User: The target is a hemerythrin-like domain-containing protein: MNVFEALRQDHDVQRELLEQLADTSGDEQVRRQGFAKLKTELTEHAAAEEKHFYAHLMQHEQTQDKARHSVAEHHDIDECIEQLEKTDYSSPQWLQLFKELQHLVSHHLEEEEQEVFQMGGKVLTDQQKEDLGSQYRNDMEKRRSA
The starting antibody Fv is: VH: EVQLVESGGGLVKPGGSLKLSCTASGFTLRKYHLSWVRQTPEKRLEWVAFILYGGIFQYYPDTVKGRFTISRDNAENTLYLQMSSLKSEDTAIYYCARHFYSSFAYWGLGTTLTVSS VL: DIQMTQSPSSLSASLGGRVTITCKASQDINEDLAWYQHKPGKGPRLLIHYTNRLHPGIPSRFSGSGSGRDYSFSISNLEPEDVATYYCLQWHFTYSFGAGTKLELK

Structure prediction before any mutation:
């Protein structure tokens, strides 16, 4: 499995969790449990993606501005997660902020899959794509079991 | 309260150098992306430098690349812009800005650089 | 570089009225667009981010819309404090501003 396939698989997990949580109305326990799982997926994916994928893209002039942009968006997502944690989970304000998170993540994933991965494919060899995919998957297994 | 205060502007001859400072209060500078943005005499706004949260990556437009350096001192909660090989087109009011998501949300009042012979 | 063409360069409108400002990008910017208000002697003020999302504390009489290359910003129920210059910003992988629109009241 190359790095793009591995990243897309985890993106689909994130999309599913986002959709499930957006379809809630005031159930604090459902929101707490689902959001904790979503937070872990988003933050560990971002860290592993930066370590194994974006670190390589930043070495190439063709891709470094896209890598910088995507890493900045990871931080924007982290800031939104922090605000959700400080908001009353049973409130309508929580759902409003959660839909902001859903927008940020969806926009970020679309940019990665439609623009960043395409340019990444031009600067990485087939061997690099396979090696980075294995490194990313191994790292995510460790992060998910910790 | 989030506040950003720029200082260090002045009059410089072409080819000269100047270092601007931006002191932050009400937030931890290390946690945020930061930028310098300038307003020209023609009232155009131009981004001139970006530093990633944590401080390890910097990014510049081609117009200043190689001449300007953004840096930060997290212990002093201060952002810097080191400018060299200054040109008349660098004349502007320089703002530091803290990002909100990908846009520039919190700005200082600016400090003026004039480059003239 | 992505160029932003902002129109008009100046506006004059009546108190209580409505104005619309446009920005056109030289390429698709995927809604990566913000709107700013700038008054002399102050730093710019973020009004709207991600095309149509009000920044916290901004009144709902400010609004934005658009997609692709074509974006609009509107102010309804104009007030005296709305006298300012307004700018769009795009951040689609790099940063560029529109040239600005100076708003005056009649």
């Amino acid at each position: 499995m190359n790095v793009f396939e591995a990243l897309r698989q985890d993106h689909d997990v994130q999309r599913e969790l986002l959709e499930q949580l957006a379809d809630t109305s005031g159930d604090e326990q459902v929101r707490r449990q689902g959001f904790a799982k979503l937070k872990t997926e988003l933050t560990e994916h971002a860290a592993a993606e930066e370590k194994h994928f974006y670190a390589h893209l930043m070495q190439h002039e063709q891709t470094q501005d896209k890598a910088r942009h995507s890493v900045a968006e990871h931080h924007d997502i982290d800031e939104c997660i922090e605000q959700l944690e400080k908001t009353d989970y049973s409130s309508p304000q929580w759902l409003q902020l959660f839909k902001e998170l859903q927008h940020l993540v969806s926009h970020h994933l679309e940019e990665e899959e439609q623009e960043v991965f395409q340019m990444g494919g031009k600067v990485l060899t087939d061997q690099q794509k396979e090696d980075l995919g294995s490194q990313y998957r191994n790292d995510m297994e460790k992060r998910r079991s910790a | 309260e989030v506040q950003l205060v720029e200082s260090g502007g002045g009059l410089v001859k072409p080819g000269g150098s100047l270092k601007l400072s931006c002191t932050a209060s009400g937030f931890t500078l290390r946690k945020y992306h930061l930028s310098w943005v300038r307003q020209t005499p023609e009232k155009r706004l131009e981004w001139v430098a970006f530093i990633l949260y944590g401080g390890i990556f910097q990014y510049y437009p081609d117009t200043v690349k190689g001449r300007f350096t953004i840096s930060r001192d997290n212990a002093e909660n201060t952002l810097y812009l080191q400018m060299s090989s200054l040109k008349s087109e660098d004349t502007a009011i320089y703002y530091c800005a803290r990002h909100f998501y990908s846009s520039f949300a919190y700005w200082g009042l600016g400090t003026t650089l004039t480059v003239s012979s | 570089d992505i160029q932003m063409t902002q129109s008009p360069s100046s506006l004059s409108a009546s108190l209580g009225g409505r104005v619309t400002i446009t920005c056109k990008a030289s390429q698709d910017i995927n809604e990566d667009l913000a709107w700013y208000q700038h008054k002399p002697g102050k730093g710019p003020r973020l009004l709207i981010h991600y095309t149509n999302r009000l920044h916290p504390g901004i009144p709902s009489r400010f609004s934005g819309s658009g997609s692709g290359r074509d974006y609009s910003f509107s102010i309804s129920n104009l007030e005296p404090e709305d006298v300012a210059t307004y700018y769009c910003l795009q951040w689609h992988f790099t940063y560029s501003f529109g040239a600005g629109t100076k708003l005056e009241l009649k």
Where do they meet?

Reply: On a helical surface rich in acidic residues and histidines. The heavy chain lies mainly along target Arg68 to Glu79, while the light chain reaches His69 and Glu100 to Val116. Antibody residues carry H: or L: and are numbered sequentially along each chain; unprefixed residues are the target's. Every structure and outcome here is computed, not measured.

User: What does H:Phe57Ser do?

Reply: It is predicted to stabilize the complex and becomes the running best. The CDR-H2 phenylalanine packed against Met58, whereas serine makes no lasting contact. Elsewhere, L:His92 gains a hydrogen bond to Glu111 and H:Tyr59 leaves Asp65. Shedding the ring may let the antibody settle differently.

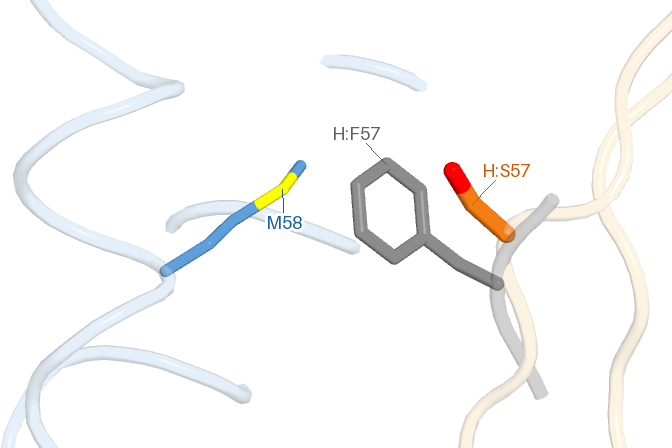
H:Phe57Ser beside target Met58, with the old side chain gray, the new one orange and target residues blue. The close-ups each come from a single predicted structure, whose polar contacts are dashed; the text follows the consensus of the predictions, so the two can differ.

User: How about H:Tyr53Phe + H:Tyr59Ile?

Reply: This variant is expected to be a weaker binder than the running best. The new CDR-H2 side chains still rest on His75 and Arg68, respectively, though L:Phe93 loses Val116. Both mutations remove a hydroxyl, but the contacts offer no clear explanation.

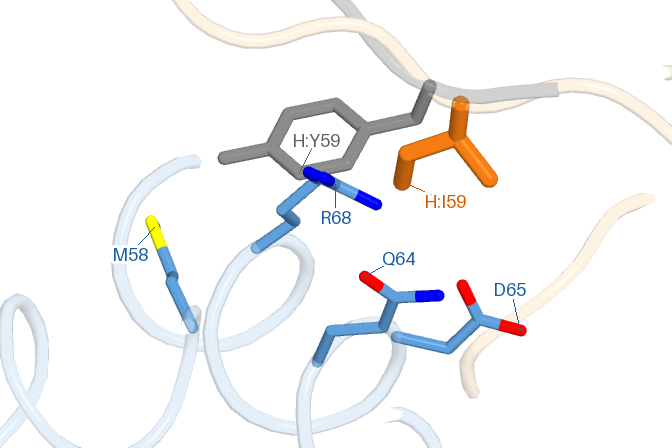
H:Tyr59Ile with target Gln64, Asp65 and Arg68.

User: And H:Lys31Arg?

Reply: Predicted binding is essentially unchanged, so lysine stays. Either CDR-H1 residue hydrogen-bonds to His75 through its backbone. Arginine adds a salt bridge to Glu82, which apparently contributes little.

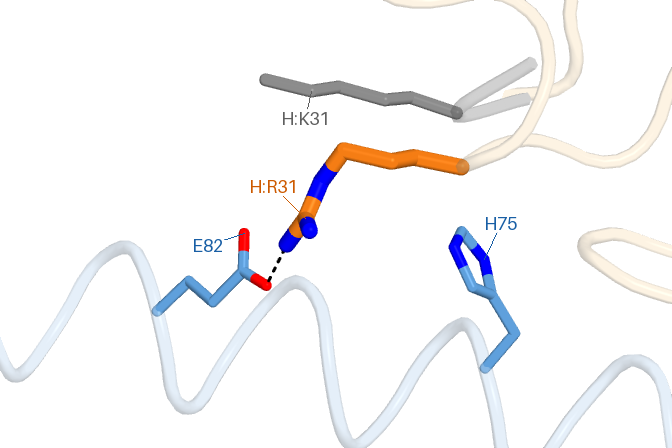
H:Lys31Arg with target His75 and Glu82.

User: What happens with H:Lys31Tyr + L:Tyr50Gln?

Reply: The pair is predicted to diminish binding. H:Tyr31 keeps the backbone bond to His75. In CDR-L2, the L:Tyr50 ring lay against His103, Leu104 and His107, while glutamine only grazes the histidines. That lost packing is the likelier cause, though the step doesn't isolate it.

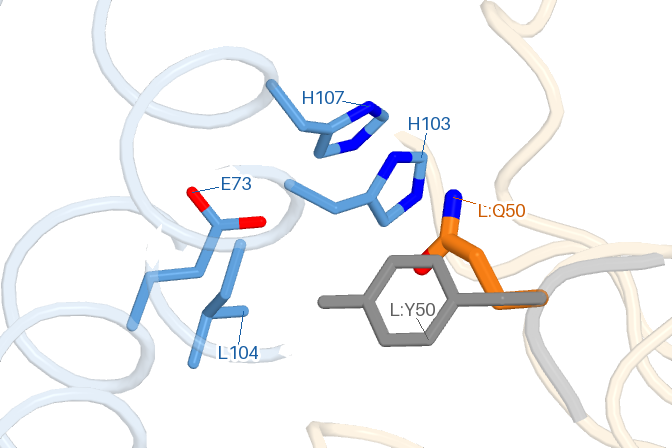
L:Tyr50Gln with target His103, Leu104 and His107.

User: What about L:Arg53Leu?

Reply: It is far less likely to bind, by the model. This CDR-L2 arginine formed a salt bridge with Glu100 and both hydrogen-bonded to and packed against His103. Leucine, shorter and nonpolar, holds neither. New heavy-chain contacts with His75 and Glu50 evidently don't compensate.

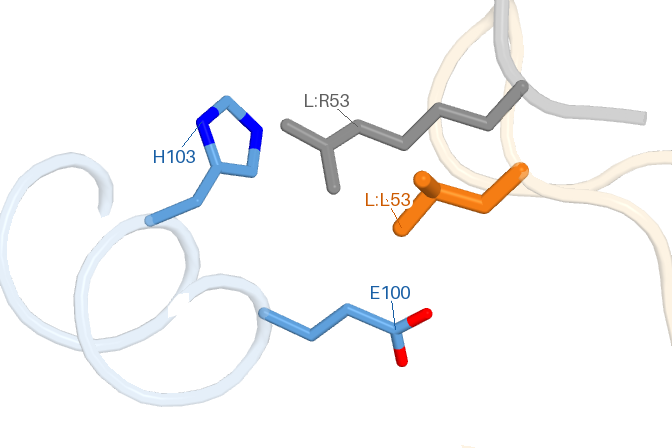
L:Arg53Leu with target Glu100 and His103.

User: And L:Asp32Thr + L:Arg53Gln?

Reply: Together they are predicted to destabilize the complex severely, and no reliable binding arrangement emerges. L:Asp32 in CDR-L1 sat near the like charges of Glu73 and Glu111, but also hydrogen-bonded to His107. Losing L:Arg53 again could explain the result, so threonine's own effect is unknown.

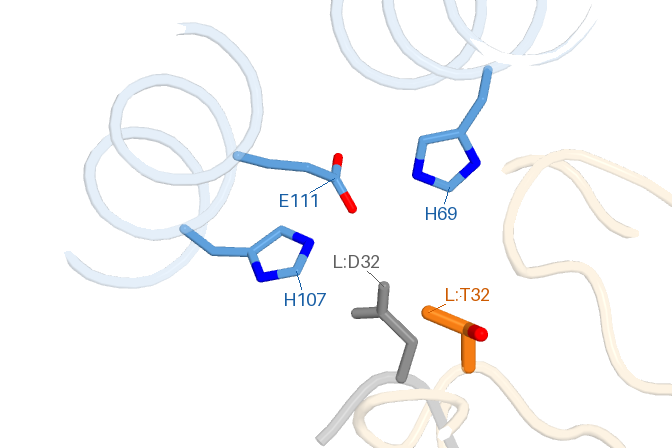
L:Asp32Thr with target His69, His107 and Glu111.

User: What does H:Tyr32Glu + H:Tyr101Arg do?

Reply: It is predicted to boost binding, and both mutations join the running best. In CDR-H3, H:Tyr101 packed on Asp76 and Leu104. Arginine retains Leu104, forms salt bridges with Glu79 and Glu100, and hydrogen-bonds to Gln83 and, through its backbone, Asp76. A long cation suits this acidic patch. In CDR-H1, glutamate turns a glancing contact with His75 into a hydrogen bond, albeit near the like charge of Glu79. Either mutation may contribute.

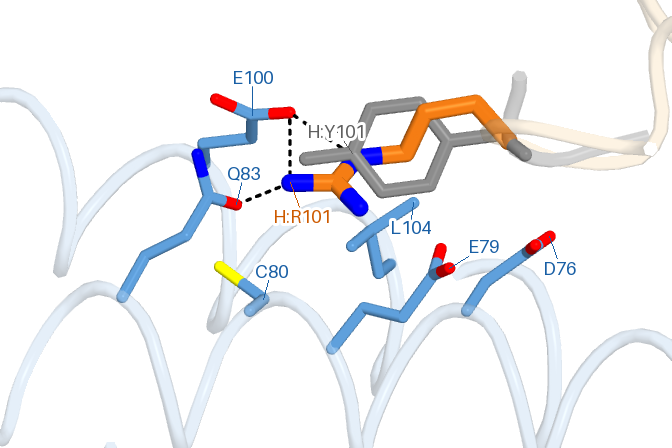
H:Tyr101Arg with target Asp76, Glu79, Gln83, Glu100 and Leu104.

User: How does H:Ser102Lys fare?

Reply: Expect a much weaker binder. Serine hydrogen-bonded to Asp76 through both side chain and backbone. Lysine lies against His69 instead, and neighboring H:Arg101 loses its own bond to Asp76. Compact hydrogen bonding seems to matter more here than positive charge.

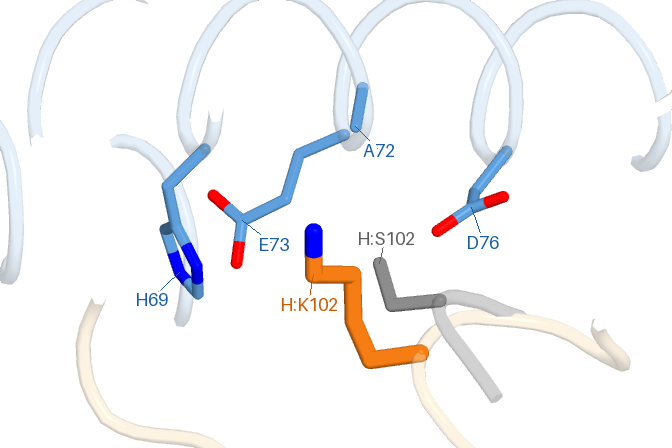
H:Ser102Lys with target His69, Glu73 and Asp76.

User: And H:Arg101Ser?

Reply: Binding is predicted to diminish sharply, and the model cannot place the antibody with confidence. Serine lacks the charge and reach that linked Glu79, Gln83 and Glu100. As a lone mutation, it suggests the running best depends heavily on this side chain.

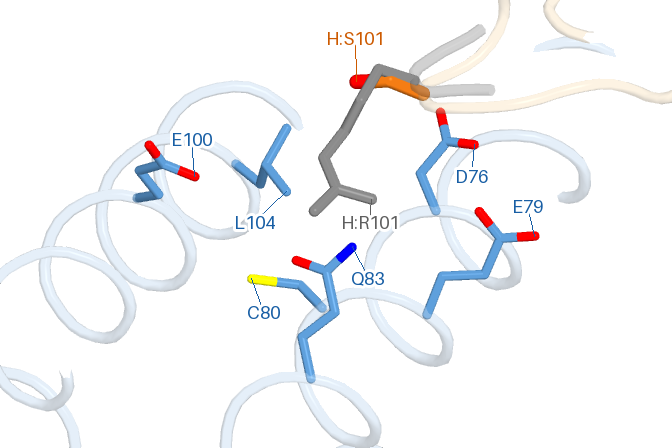
H:Arg101Ser with target Glu79, Gln83, Glu100 and Leu104.

User: What about H:His33Asn + H:Phe100Tyr?

Reply: This design is more likely to bind, by the model, and becomes the running best. In CDR-H3, H:Phe100 only skimmed Asp76 and Glu79; tyrosine packs on Glu79 and hydrogen-bonds to Gln83, as its added hydroxyl allows. In CDR-H1, asparagine loosens histidine's packing on Ala72 and His75, while H:Leu52 regains contact with Ala72. Tyrosine offers the more obvious explanation, but neither mutation is tested alone.

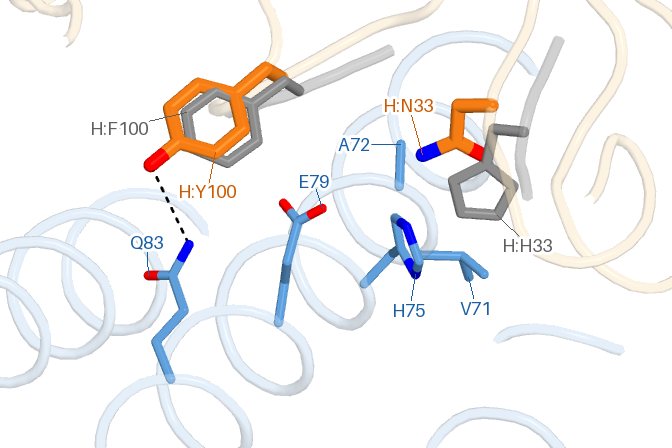
H:His33Asn + H:Phe100Tyr with target Ala72, His75, Glu79 and Gln83.

User: What follows from H:Asn33Ser + H:Arg101Leu?

Reply: The complex is predicted to be greatly destabilized. Serine gives up asparagine's faint contacts. Leucine keeps Asp76 and Leu104 but loses the salt bridges and the bond to Gln83, which H:Tyr100 also releases. Hydrophobic packing seems a poor substitute for arginine's polar network, although serine may share responsibility.

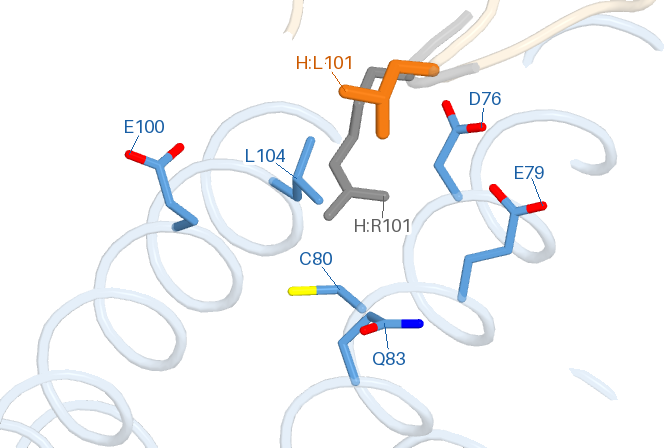
H:Arg101Leu with target Asp76, Glu79, Glu100 and Leu104.

User: And L:Phe93Leu?

Reply: It is expected to be a weaker binder. The CDR-L3 phenylalanine nestled among Lys66, His69, Glu115 and Val116, its backbone bonding to Arg68 and His69. Leucine merely brushes Asp65, and L:Tyr95 loses Arg68. Despite new hydrogen bonds from L:His92, the loop appears to need the ring as an anchor.

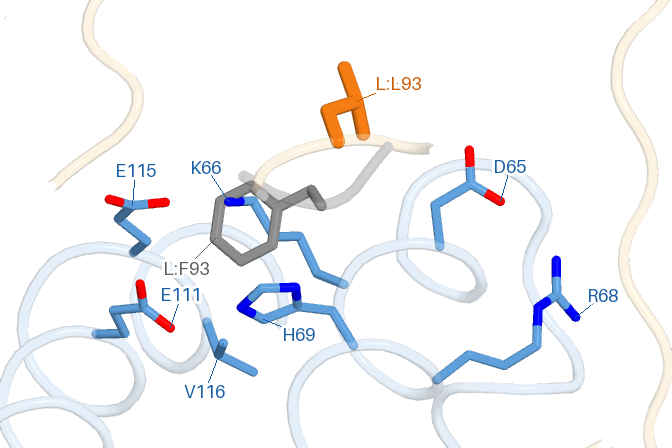
L:Phe93Leu with target Lys66, His69, Glu115 and Val116.

User: How about H:Asn33Gln + L:Tyr50Val?

Reply: By the model, binding becomes far less likely. Glutamine restores packing on Ala72 and His75, but H:Glu32 and H:Tyr100 lose their hydrogen bonds. Valine keeps only a trace of tyrosine's contact with His103, and none with Leu104 or His107. This again hints that a broad ring suits that surface, though both L:Tyr50 replacements come with another mutation.

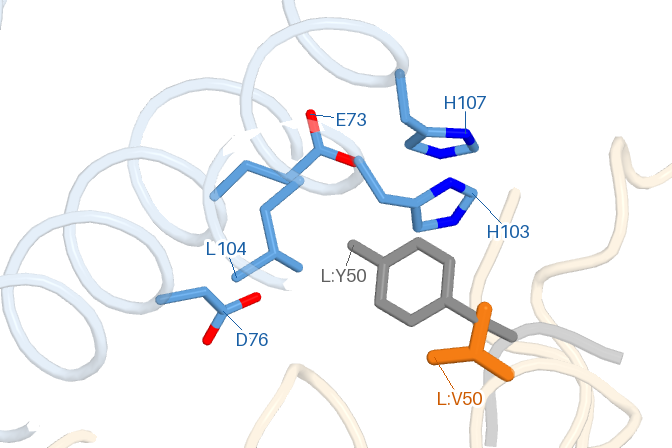
L:Tyr50Val with target His103, Leu104 and His107.

User: What does H:Phe50Tyr + H:Tyr59Glu do?

Reply: It is predicted to destabilize the complex. Both CDR-H2 positions still pack on Arg68, and glutamate adds a salt bridge to it. However, glutamate gives up Gln64 and approaches the like-charged Asp65, while L:Phe93 loses its backbone bonds to Arg68 and His69. Those costs may outweigh the new charge pair.

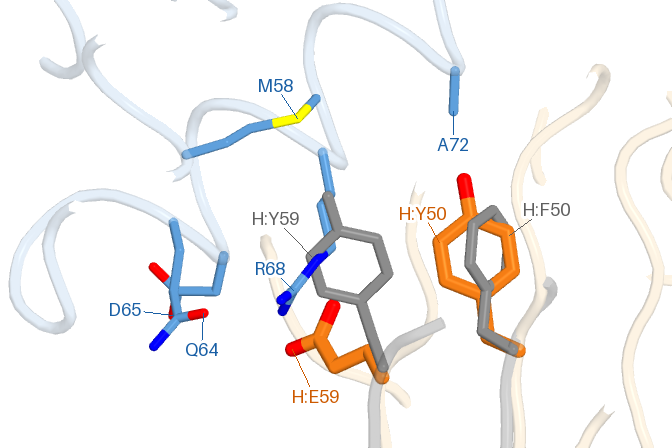
H:Phe50Tyr + H:Tyr59Glu with target Gln64, Asp65 and Arg68.

User: And H:Tyr53Ser + H:Arg101Phe?

Reply: The prediction is a weaker binder. Serine retains little of tyrosine's packing on His75. Phenylalanine covers Asp76, Glu79, Cys80 and Leu104 and keeps the backbone bond to Asp76, but cannot form salt bridges. Its broad packing may explain why the decline is milder than with leucine, though the accompanying mutations differ.

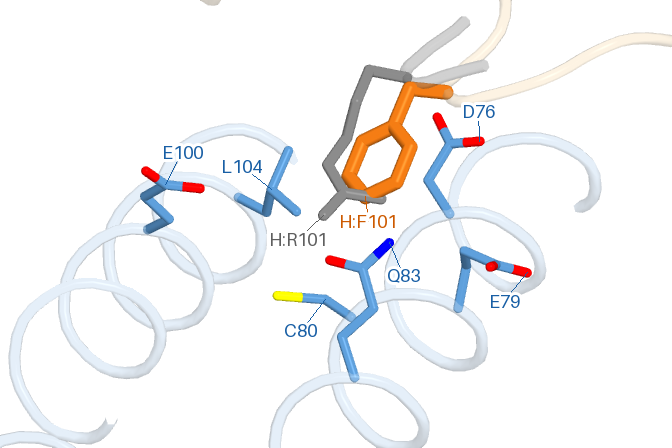
H:Arg101Phe with target Asp76, Glu79, Cys80 and Leu104.

User: What about H:Tyr53Leu + H:Arg101His?

Reply: These are predicted to diminish binding drastically, leaving no trustworthy structure from which to read contacts. Histidine is shorter than arginine and mostly neutral, so it probably cannot bridge Glu79 and Glu100. Losing the ring against His75 may also matter.

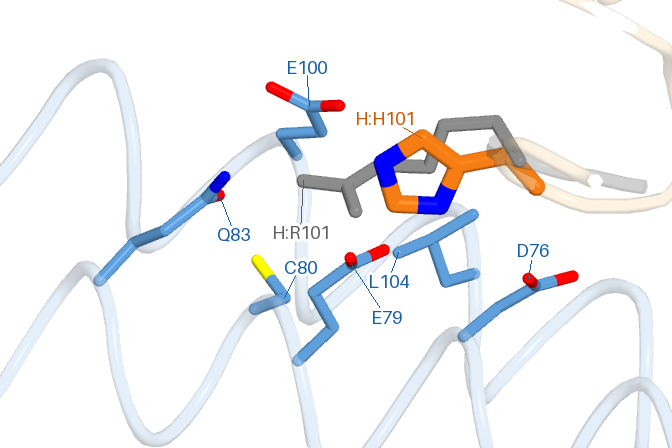
H:Arg101His, overlaid on the earlier design's pose, with target Glu79, Gln83 and Glu100.

User: And H:Ser57Leu + L:Asn30Ser?

Reply: This variant is much less likely to bind, by the model. In CDR-L1, asparagine hydrogen-bonded to His107 through side chain and backbone, whereas the shorter serine scarcely reaches it. Leucine restores the Met58 packing that the design fared better without in the first step. Either mutation could be responsible.

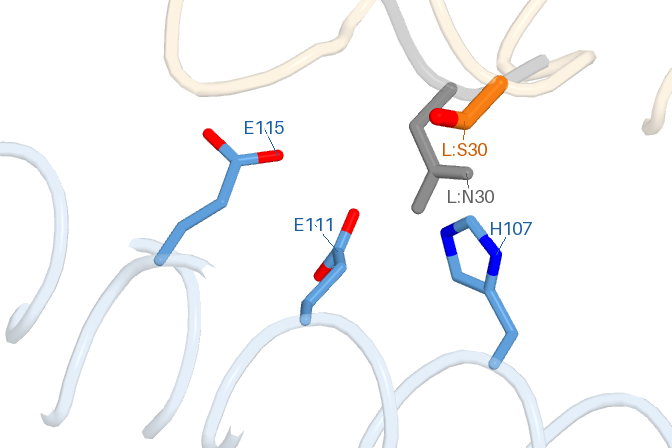
L:Asn30Ser with target His107, Glu111 and Glu115.

User: Which design comes out best overall?

Reply: The one carrying H:Tyr32Glu + H:His33Asn + H:Phe57Ser + H:Phe100Tyr + H:Tyr101Arg, with the light chain unchanged. It is expected to be a far stronger binder than the start, and its interface is modelled with confidence.

Its sequence is: VH: EVQLVESGGGLVKPGGSLKLSCTASGFTLRKENLSWVRQTPEKRLEWVAFILYGGISQYYPDTVKGRFTISRDNAENTLYLQMSSLKSEDTAIYYCARHYRSSFAYWGLGTTLTVSS VL: DIQMTQSPSSLSASLGGRVTITCKASQDINEDLAWYQHKPGKGPRLLIHYTNRLHPGIPSRFSGSGSGRDYSFSISNLEPEDVATYYCLQWHFTYSFGAGTKLELK

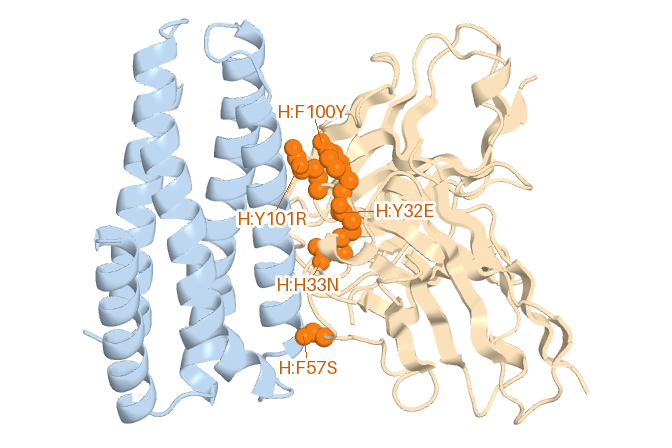
The final complex, with the target pale blue, the antibody pale orange and side chains differing from the start as orange spheres.

User: So what does this target want from a binder?

Reply: The predictions favor a CDR-H3 matched to the acidic patch: a long cation at H:101 spanning Glu79 and Glu100, and a small hydrogen-bonding residue at H:102 against Asp76. On the light chain, they favor arginine at L:53 against His103 and an aromatic ring at L:93 between His69 and Val116.

With support only from paired mutations, they also favor tyrosine at H:100 reaching Gln83, aromatic packing from L:50 on His103, Leu104 and His107, and asparagine at L:30 bonding to His107. Tyrosines at H:53 and H:59 look worth keeping, while H:31 accepts lysine or arginine.

They argue against bulk at H:57, lysine at H:102, and trading away the arginines at H:101 and L:53 or the light-chain rings. An added salt bridge is not enough by itself, especially where it brings like charges together or comes at the expense of backbone hydrogen bonds.